The target is a bacterial GIY-YIG nuclease family protein, possibly a single domain of it: MYYVYILQSKKNQSLYIGYTTDIEKRLTEHNSGKSQATRPFRPYELIYYEAFVNMKDAKSREEYLKSGWGRRTINKMLKNYFL

The starting binder is a 126-residue nanobody, numbered sequentially rather than by an antibody scheme: QVQLQESGGGLVAAGGSLRLSCAASGNTSSIRIMGWYRQAPGKERELVASILNPRSIKYADSVKGRFTISRDNAKNTVYLAMASLKPEDTAVYYCAARDVFRSPGATTPLEAFKYWGQGTQVTVSS

The two are predicted to dock like this:
């Protein structure tokens, strides 16, 4: 399975959107400081993921969620989490 | 665009209390995080408190236990209840707001806040 996931920083509350084949391993890597993009604002919490059987579909979804339209989607689908 | 309007500042004796309010207006649909920063003369602007929701709140160590941030989503308003005020709390207090998405190039929490109020003065006398 190929996963697209959303983390939220406990330090500054910003979201990080990523792709992985192993969510638990990737979350541990982020929180241990192995990723430059997430290092300054550790620790992170997993708040959402989607699973795909096809890697290209997962990659396309990741790209979409990082876009301006994807931001609107995130605000709608996680509305109750953000309230 | 989003406009932020602070109110509730003023002069208060040490040990006293104030309640700041900040109302957001305009295109507020993407605003998820609101907060308060303060700047004393000759010092850098520093975080006081920020709130996403009641389960996700941050305070500066210097105000923990004395200040309480809260939010009324229906009014698009954030509040800062300040108790046990000290002369060291004297500063201009700024309301700030942002979405939950990462800002390109931002390396500090301050840089991530997109919208700012004009500020309200809080003066705590001995």
């Amino acid at each position: 399975m190929y996963y697209v996931y959303i983390l939220q920083s406990k330090k500054n509350q910003s979201l990080y959107i990523g792709y992985t084949t192993d969510i638990e391993k990737r979350l541990t890597e982020h929180n241990s400081g192995k990723s430059q993009a997430t290092r300054p604002f550790r620790p992170y919490e997993l708040i959402y993921y989607e699973a795909f059987v096809n890697m290209k579909d997962a990659k396309s979804r990741e790209e979409y969620l990082k876009s301006g339209w994807g931001r609107r989607t995130i605000n709608k689908m996680l509305k109750n989490y953000f309230l | 665009q989003v406009q932020l309007q602070e109110s509730g500042g003023g002069l208060v004796a040490a040990g006293g209390s104030l309640r700041l309010s900040c109302a957001a207006s305009g295109n507020t649909s993407s605003i998820r995080i609101m907060g308060w920063y303060r700047q004393a003369p000759g010092k850098e602007r520093e975080l006081v408190a920020s709130i996403l929701n009641p389960r996700s709140i941050k305070y500066a160590d210097s105000v923990k236990g004395r200040f309480t941030i809260s939010r009324d989503n229906a009014k698009n308003t954030v509040y800062l209840a300040m108790a046990s005020l000290k002369p060291e709390d004297t500063a201009v207090y700024y309301c700030a707001a942002r979405d939950v998405f990462r800002s390109p190039g931002a390396t500090t929490p301050l840089e991530a806040f997109k919208y700012w109020g004009q500020g309200t003065q809080v003066t705590v006398s001995s």

The site spans a strand and loop region of the target, from Q8 to L15, and its helical C-terminal end, from R71 to L83, with F41 in a loop nearby. All three of the binder's CDR loops reach this surface. Every structure and every effect of a mutation described here is computed rather than measured.

## Design 1: position 30

The mutation is S to Q at position 30, in CDR1, where the serine only grazes target N75. It is predicted to spare affinity, and the starting design stays. The glutamine finds no lasting partner, so this position probably contributes little.

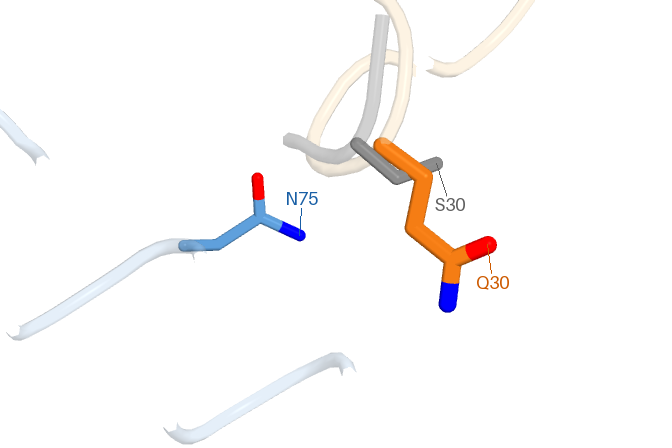
S to Q at position 30 beside target N75, with the old side chain gray, the new one orange and target residues blue. Throughout, dashed lines are the polar contacts of just the one model drawn; the text follows the consensus of the predictions, so the two can differ.

## Design 2: position 112

Here the change is A to D at position 112, a CDR3 residue with no steady hold on the target. I'd call it neutral for predicted binding, and it is not kept. The aspartate brushes target N12 and S14, while binder R102 leaves target Y16 for S14 and F41, apparently an even trade.

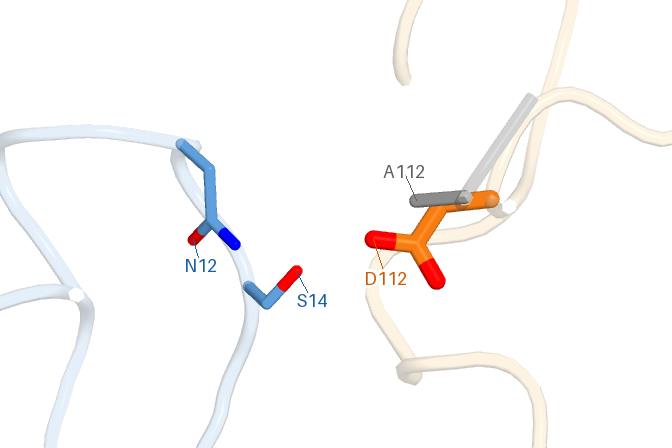
A to D at position 112, with target N12 and S14.

## Design 3: positions 110 and 113

CDR3 takes L to Q at position 110 and F to Y at position 113, where neither old residue consistently touches the target. With both made, the binder is expected to grip more tightly, and this becomes the best design so far. The new residues also stay off the target, so contacts do not explain the gain.

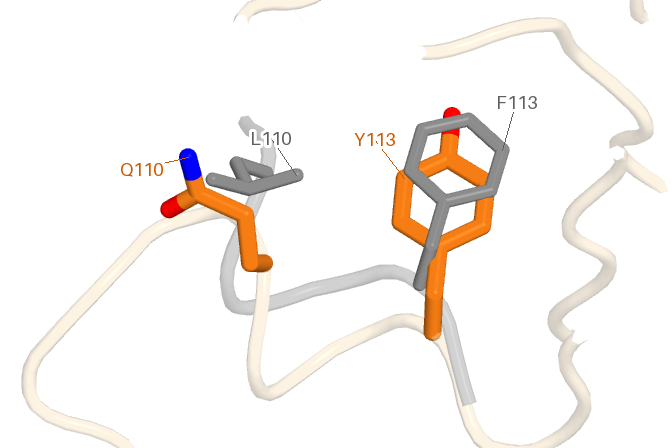
L to Q at position 110 and F to Y at position 113, with no target residue close enough to draw.

## Design 4: positions 33 and 53

This design pairs I to Y at position 33, in CDR1, with N to W at position 53, in CDR2. The isoleucine rests against target Q13. The asparagine hydrogen-bonds to the backbone of target Y81 and F82 and leans on L83.

The pair greatly weakens predicted binding and is dropped. No reliable pose emerges. Two large rings may crowd the interface, though either could be responsible.

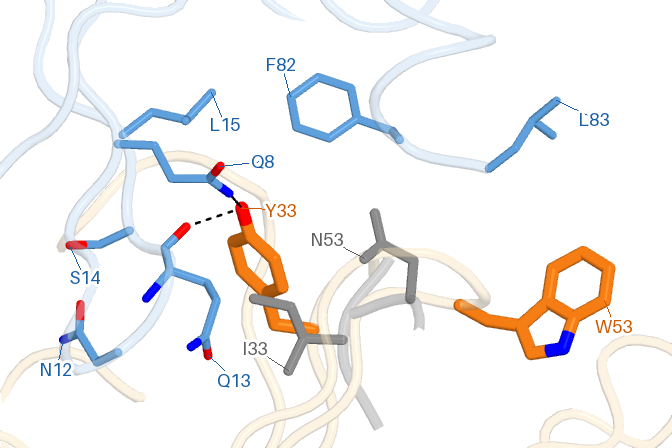
I to Y at position 33 and N to W at position 53, with target residues including Q13, F82 and L83.

## Design 5: positions 50 and 56

CDR2 receives S to Q at position 50 and S to E at position 56. In the best design so far, both serines hydrogen-bond to target Q13. The mutations compromise predicted affinity and are not kept.

Binder Q50 still bonds to target Q13, but E56 gives up that partner, forming a salt bridge with target K10 while sitting near the like charge of target E45. Binder L52 and N53 also lose contacts with target F82. The salt bridge seems too little to offset these changes.

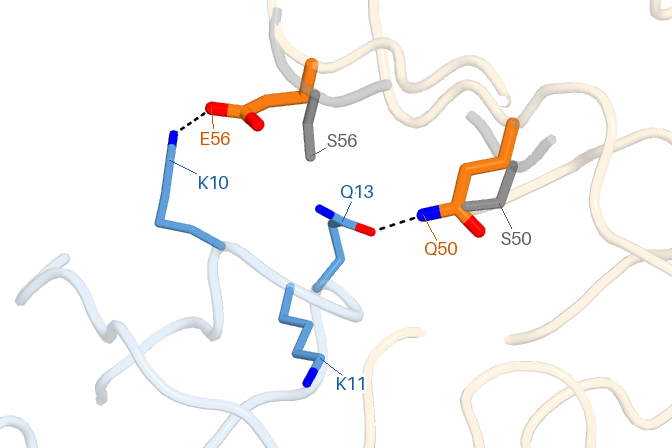
S to E at position 56 and S to Q at position 50, with target K10, K11 and Q13.

## Design 6: position 58

The mutation is K to V at position 58, in CDR2. The lysine hydrogen-bonds to the backbone of target K10 and lies against K11. I'd call this a big winner for predicted binding, and it becomes the best design so far.

The valine settles against target Q13, and binder S50 adds a backbone hydrogen bond to that residue, while binder N53 and R55 each lose a bond to the target's C-terminal backbone. Removing a positive charge beside two target lysines probably helps, as may the closer fit around Q13.

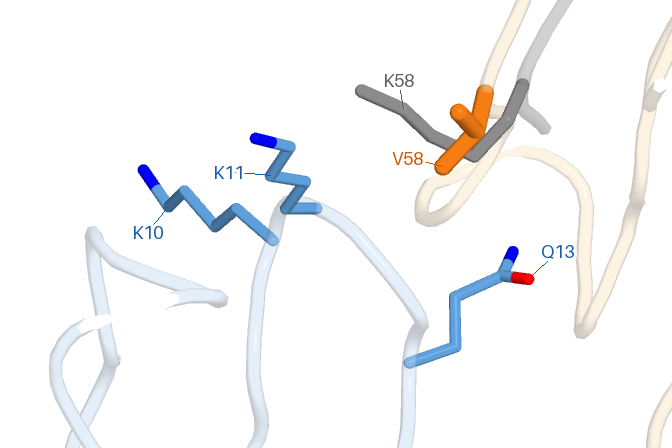
K to V at position 58, with target K10, K11 and Q13.

## Design 7: positions 33 and 57

This design makes I to L at position 33 and I to L at position 57. The first isoleucine presses on target Q13, and the second skims it. The binder is then expected to grip more loosely, so both isoleucines stay.

The leucines make similar contacts and binder R55 regains its bond to target L83, but binder S50 loses its backbone bond to target Q13. Moving a side-chain branch may be enough to disturb the fit.

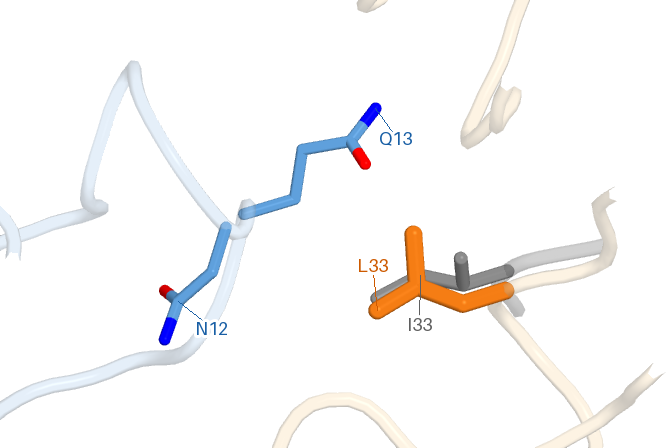
I to L at position 33, with target N12 and Q13.

## Design 8: position 50

The change is S to R at position 50, whose serine holds target Q13 through both backbone and side chain. It sharply weakens predicted binding and is dropped.

The arginine keeps one bond to target Q13 and reaches the backbone of K11, but the binder's backbone bond at this position disappears, as does the packing of binder V58. Together with design 5, this suggests there is little room for a long side chain.

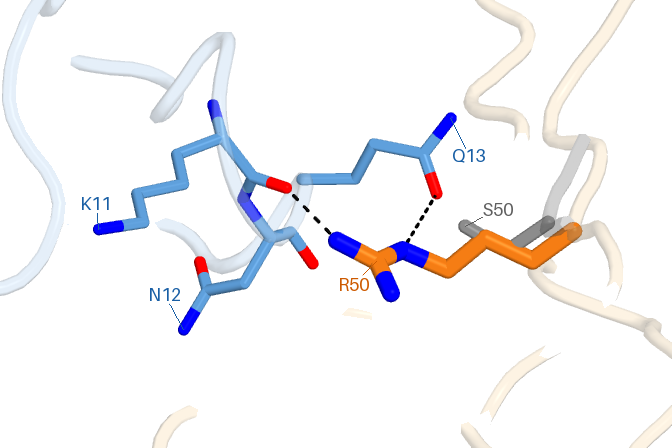
S to R at position 50, with target K11, N12 and Q13.

## Design 9: positions 32 and 56

The mutations are R to F at position 32, in CDR1, and S to T at position 56. The arginine hydrogen-bonds to the side chain and backbone of target N75 and lies against F82, while the serine bonds to target Q13.

Predicted affinity is severely compromised, and neither mutation is kept. The binder has no dependable pose. Phenylalanine cannot supply the arginine's hydrogen bonds, a plausible cause, but the threonine may share the blame.

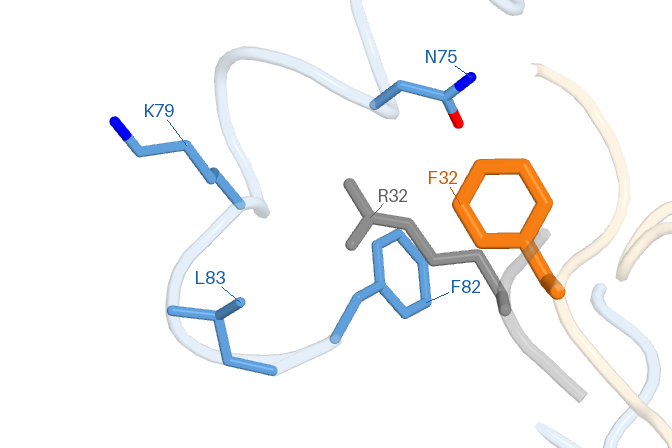
R to F at position 32, with target N75, K79, F82 and L83.

## Design 10: positions 55 and 56

CDR2 takes R to I at position 55 and S to H at position 56. The arginine bonds to the backbone of target Y81, and the serine to target Q13. I'd call the pair a loser for predicted binding, and it is set aside.

The histidine preserves the bonds to target Q13 and adds packing there and on Q8. The isoleucine loses touch with the target, which makes it the likelier cause.

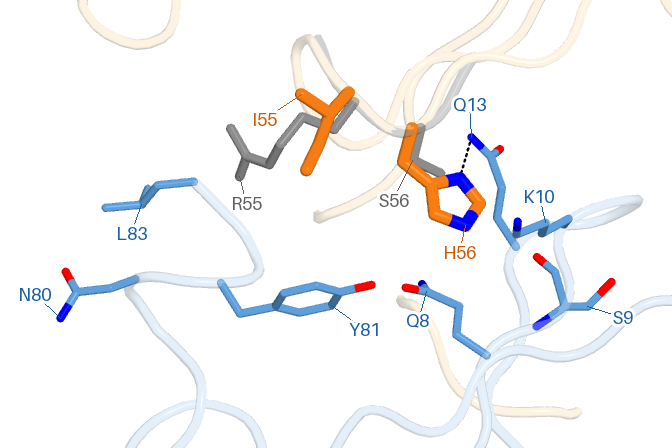
S to H at position 56 and R to I at position 55, with target residues including Q8, Q13 and Y81.

## Design 11: positions 110 and 113

This design makes Q to A at position 110 and Y to F at position 113, replacing two residues without steady target contacts. The binder is expected to grip about as tightly as the best design so far, which keeps Q110 and Y113.

The replacements stay clear of the target too. Neither the glutamine nor the tyrosine hydroxyl appears essential now, so design 3 may have gained from losing the leucine, though no variant isolates that.

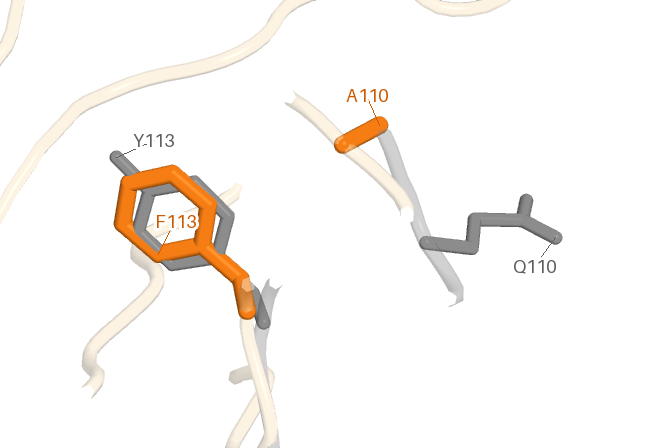
Q to A at position 110 and Y to F at position 113, with the old binder laid onto the new pose and no target residue near enough to draw.

## Design 12: position 55

The mutation is R to L at position 55, replacing the arginine that bonds to the backbone of target Y81. It weakens predicted binding and is not kept. Like the isoleucine in design 10, the leucine makes no stable contact. A long hydrogen-bond donor seems to suit this spot, and its positive charge may complement the nearby end of the target chain.

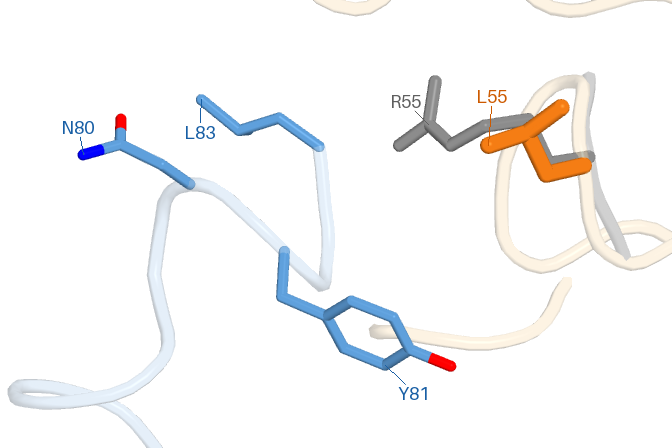
R to L at position 55, with target N80, Y81 and L83.

## Design 13: positions 54 and 101

The changes are P to Q at position 54, in CDR2, and F to W at position 101, in CDR3. The proline grazes target L83, and the phenylalanine nestles against target L15, R71, I74 and N75. Together the mutations compromise predicted affinity and are dropped.

The glutamine makes no lasting contact, and the tryptophan keeps all the ring's partners except N75. Binder R102 gains a bond to target A37, but binder R32, S50 and R98 each lose one. A larger ring or a more flexible CDR2 could be shifting the pose.

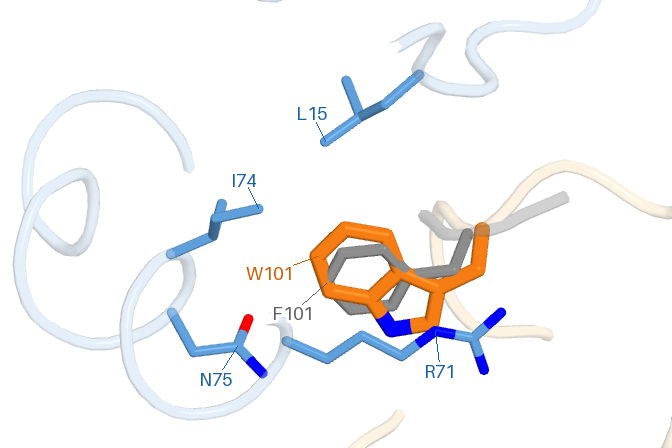
F to W at position 101, with target L15, R71, I74 and N75.

## Design 14: position 112

A to D at position 112 returns, now alongside V58, Q110 and Y113. The alanine still has no steady target contact. I'd call it a winner for predicted binding this time, and it becomes the best design so far.

The aspartate only brushes target S14. Binder R102 moves from target L15 and Y16 to S14, binder P109 comes to rest on target F41, and binder F101 leaves target N75. The benefit probably comes from repositioning CDR3, and the contrast with design 2 suggests it depends on the other mutations.

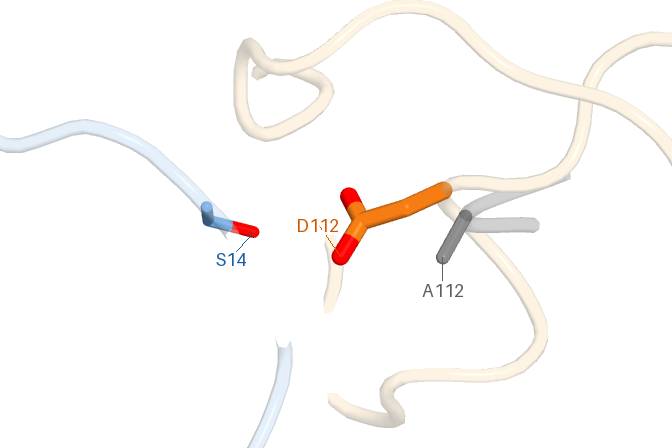
A to D at position 112, with target S14.

## Design 15: positions 32 and 101

This design combines R to K at position 32 with F to N at position 101. The arginine holds target N75 and F82, and the phenylalanine covers target L15, R71 and I74. The binder is then expected to grip far more loosely, so neither mutation is kept.

The lysine touches target N75 without hydrogen bonds, and the asparagine reaches only R71. Both losses probably matter, and a new bond from binder N53 to target L83 does not make up for them.

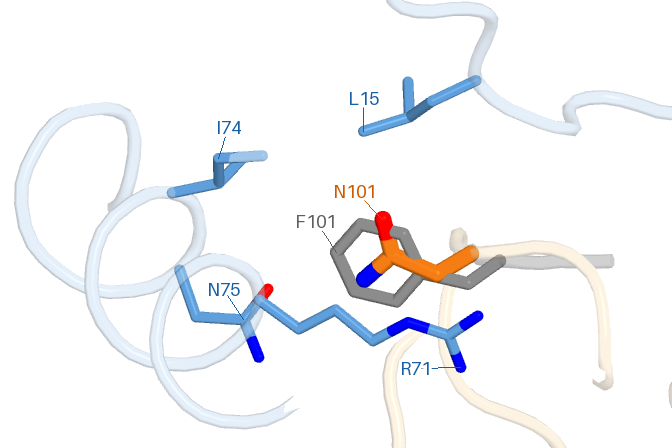
F to N at position 101, with target L15, R71, I74 and N75.

## Design 16: position 57

The mutation is I to G at position 57, where the isoleucine makes only glancing contact with target Q13. It greatly weakens predicted binding and is dropped.

The glycine has no steady contact, and binder R32, S50 and R55 lose bonds to target N75, Q13 and Y81 respectively. Such scattered losses suggest that the isoleucine supports the shape of CDR2, a role that leucine may also have filled less well in design 7.

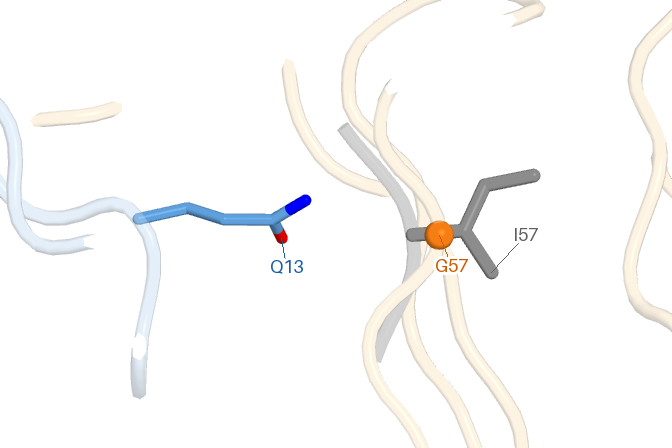
I to G at position 57, with target Q13.

## Design 17: positions 101 and 109

CDR3 takes F to Y at position 101 and P to E at position 109. The phenylalanine sits on target L15, R71 and I74, and the proline on target F41. The mutations compromise predicted affinity and are not kept.

The tyrosine loses target I74, and the glutamate lies against N12 instead of F41. Binder R32 also loses its bonds to target N75, and binder S50 its backbone bond to target Q13. Added polarity at either nonpolar contact could be the cause.

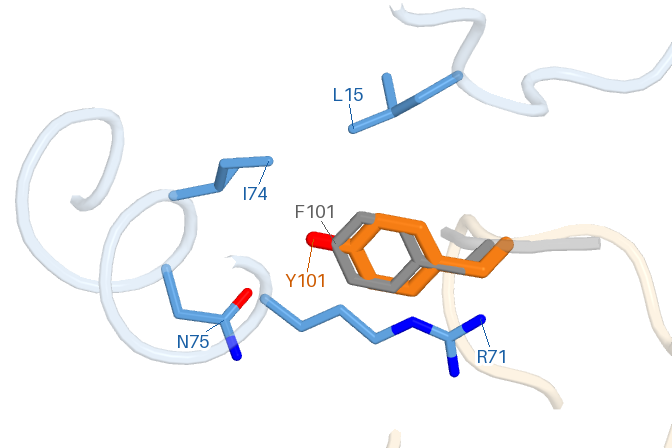
F to Y at position 101, with target L15, R71, I74 and N75.

## What this target wants

The best design overall is design 14: QVQLQESGGGLVAAGGSLRLSCAASGNTSSIRIMGWYRQAPGKERELVASILNPRSIVYADSVKGRFTISRDNAKNTVYLAMASLKPEDTAVYYCAARDVFRSPGATTPQEDYKYWGQGTQVTVSS

It carries K to V at position 58, L to Q at position 110, A to D at position 112 and F to Y at position 113. It is predicted to bind far better than the start, with moderate confidence in the modelled interface.

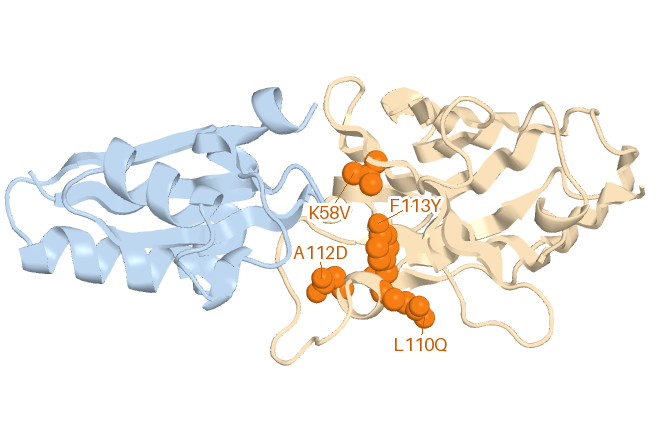
The whole final complex, with the target pale blue, the binder pale orange and the side chains that differ from the start as orange spheres.

The predictions favor a close fit around target Q13, with serines at binder positions 50 and 56 for hydrogen bonds and I33 and V58 for packing. Toward the target's C-terminal end, they favor arginines at binder positions 32 and 55, which bond to N75 and the Y81 backbone, with binder L52 and N53 alongside.

In CDR3, binder V100 pairs backbone to backbone with target L15, and F101 covers target L15, R71 and I74. Every replacement of that phenylalanine fares worse in the predictions, although each comes with a second mutation. Binder R98 and R102 meet target S14, and P109 rests on target F41. Binder I57 and D112 seem to help indirectly.

The predictions argue against lysine at binder position 58, long side chains at 50, aliphatic residues at 55, glycine at 57, and large rings at 33 and 53 together. They also favor retesting a neutral mutation once the rest of the binder has changed.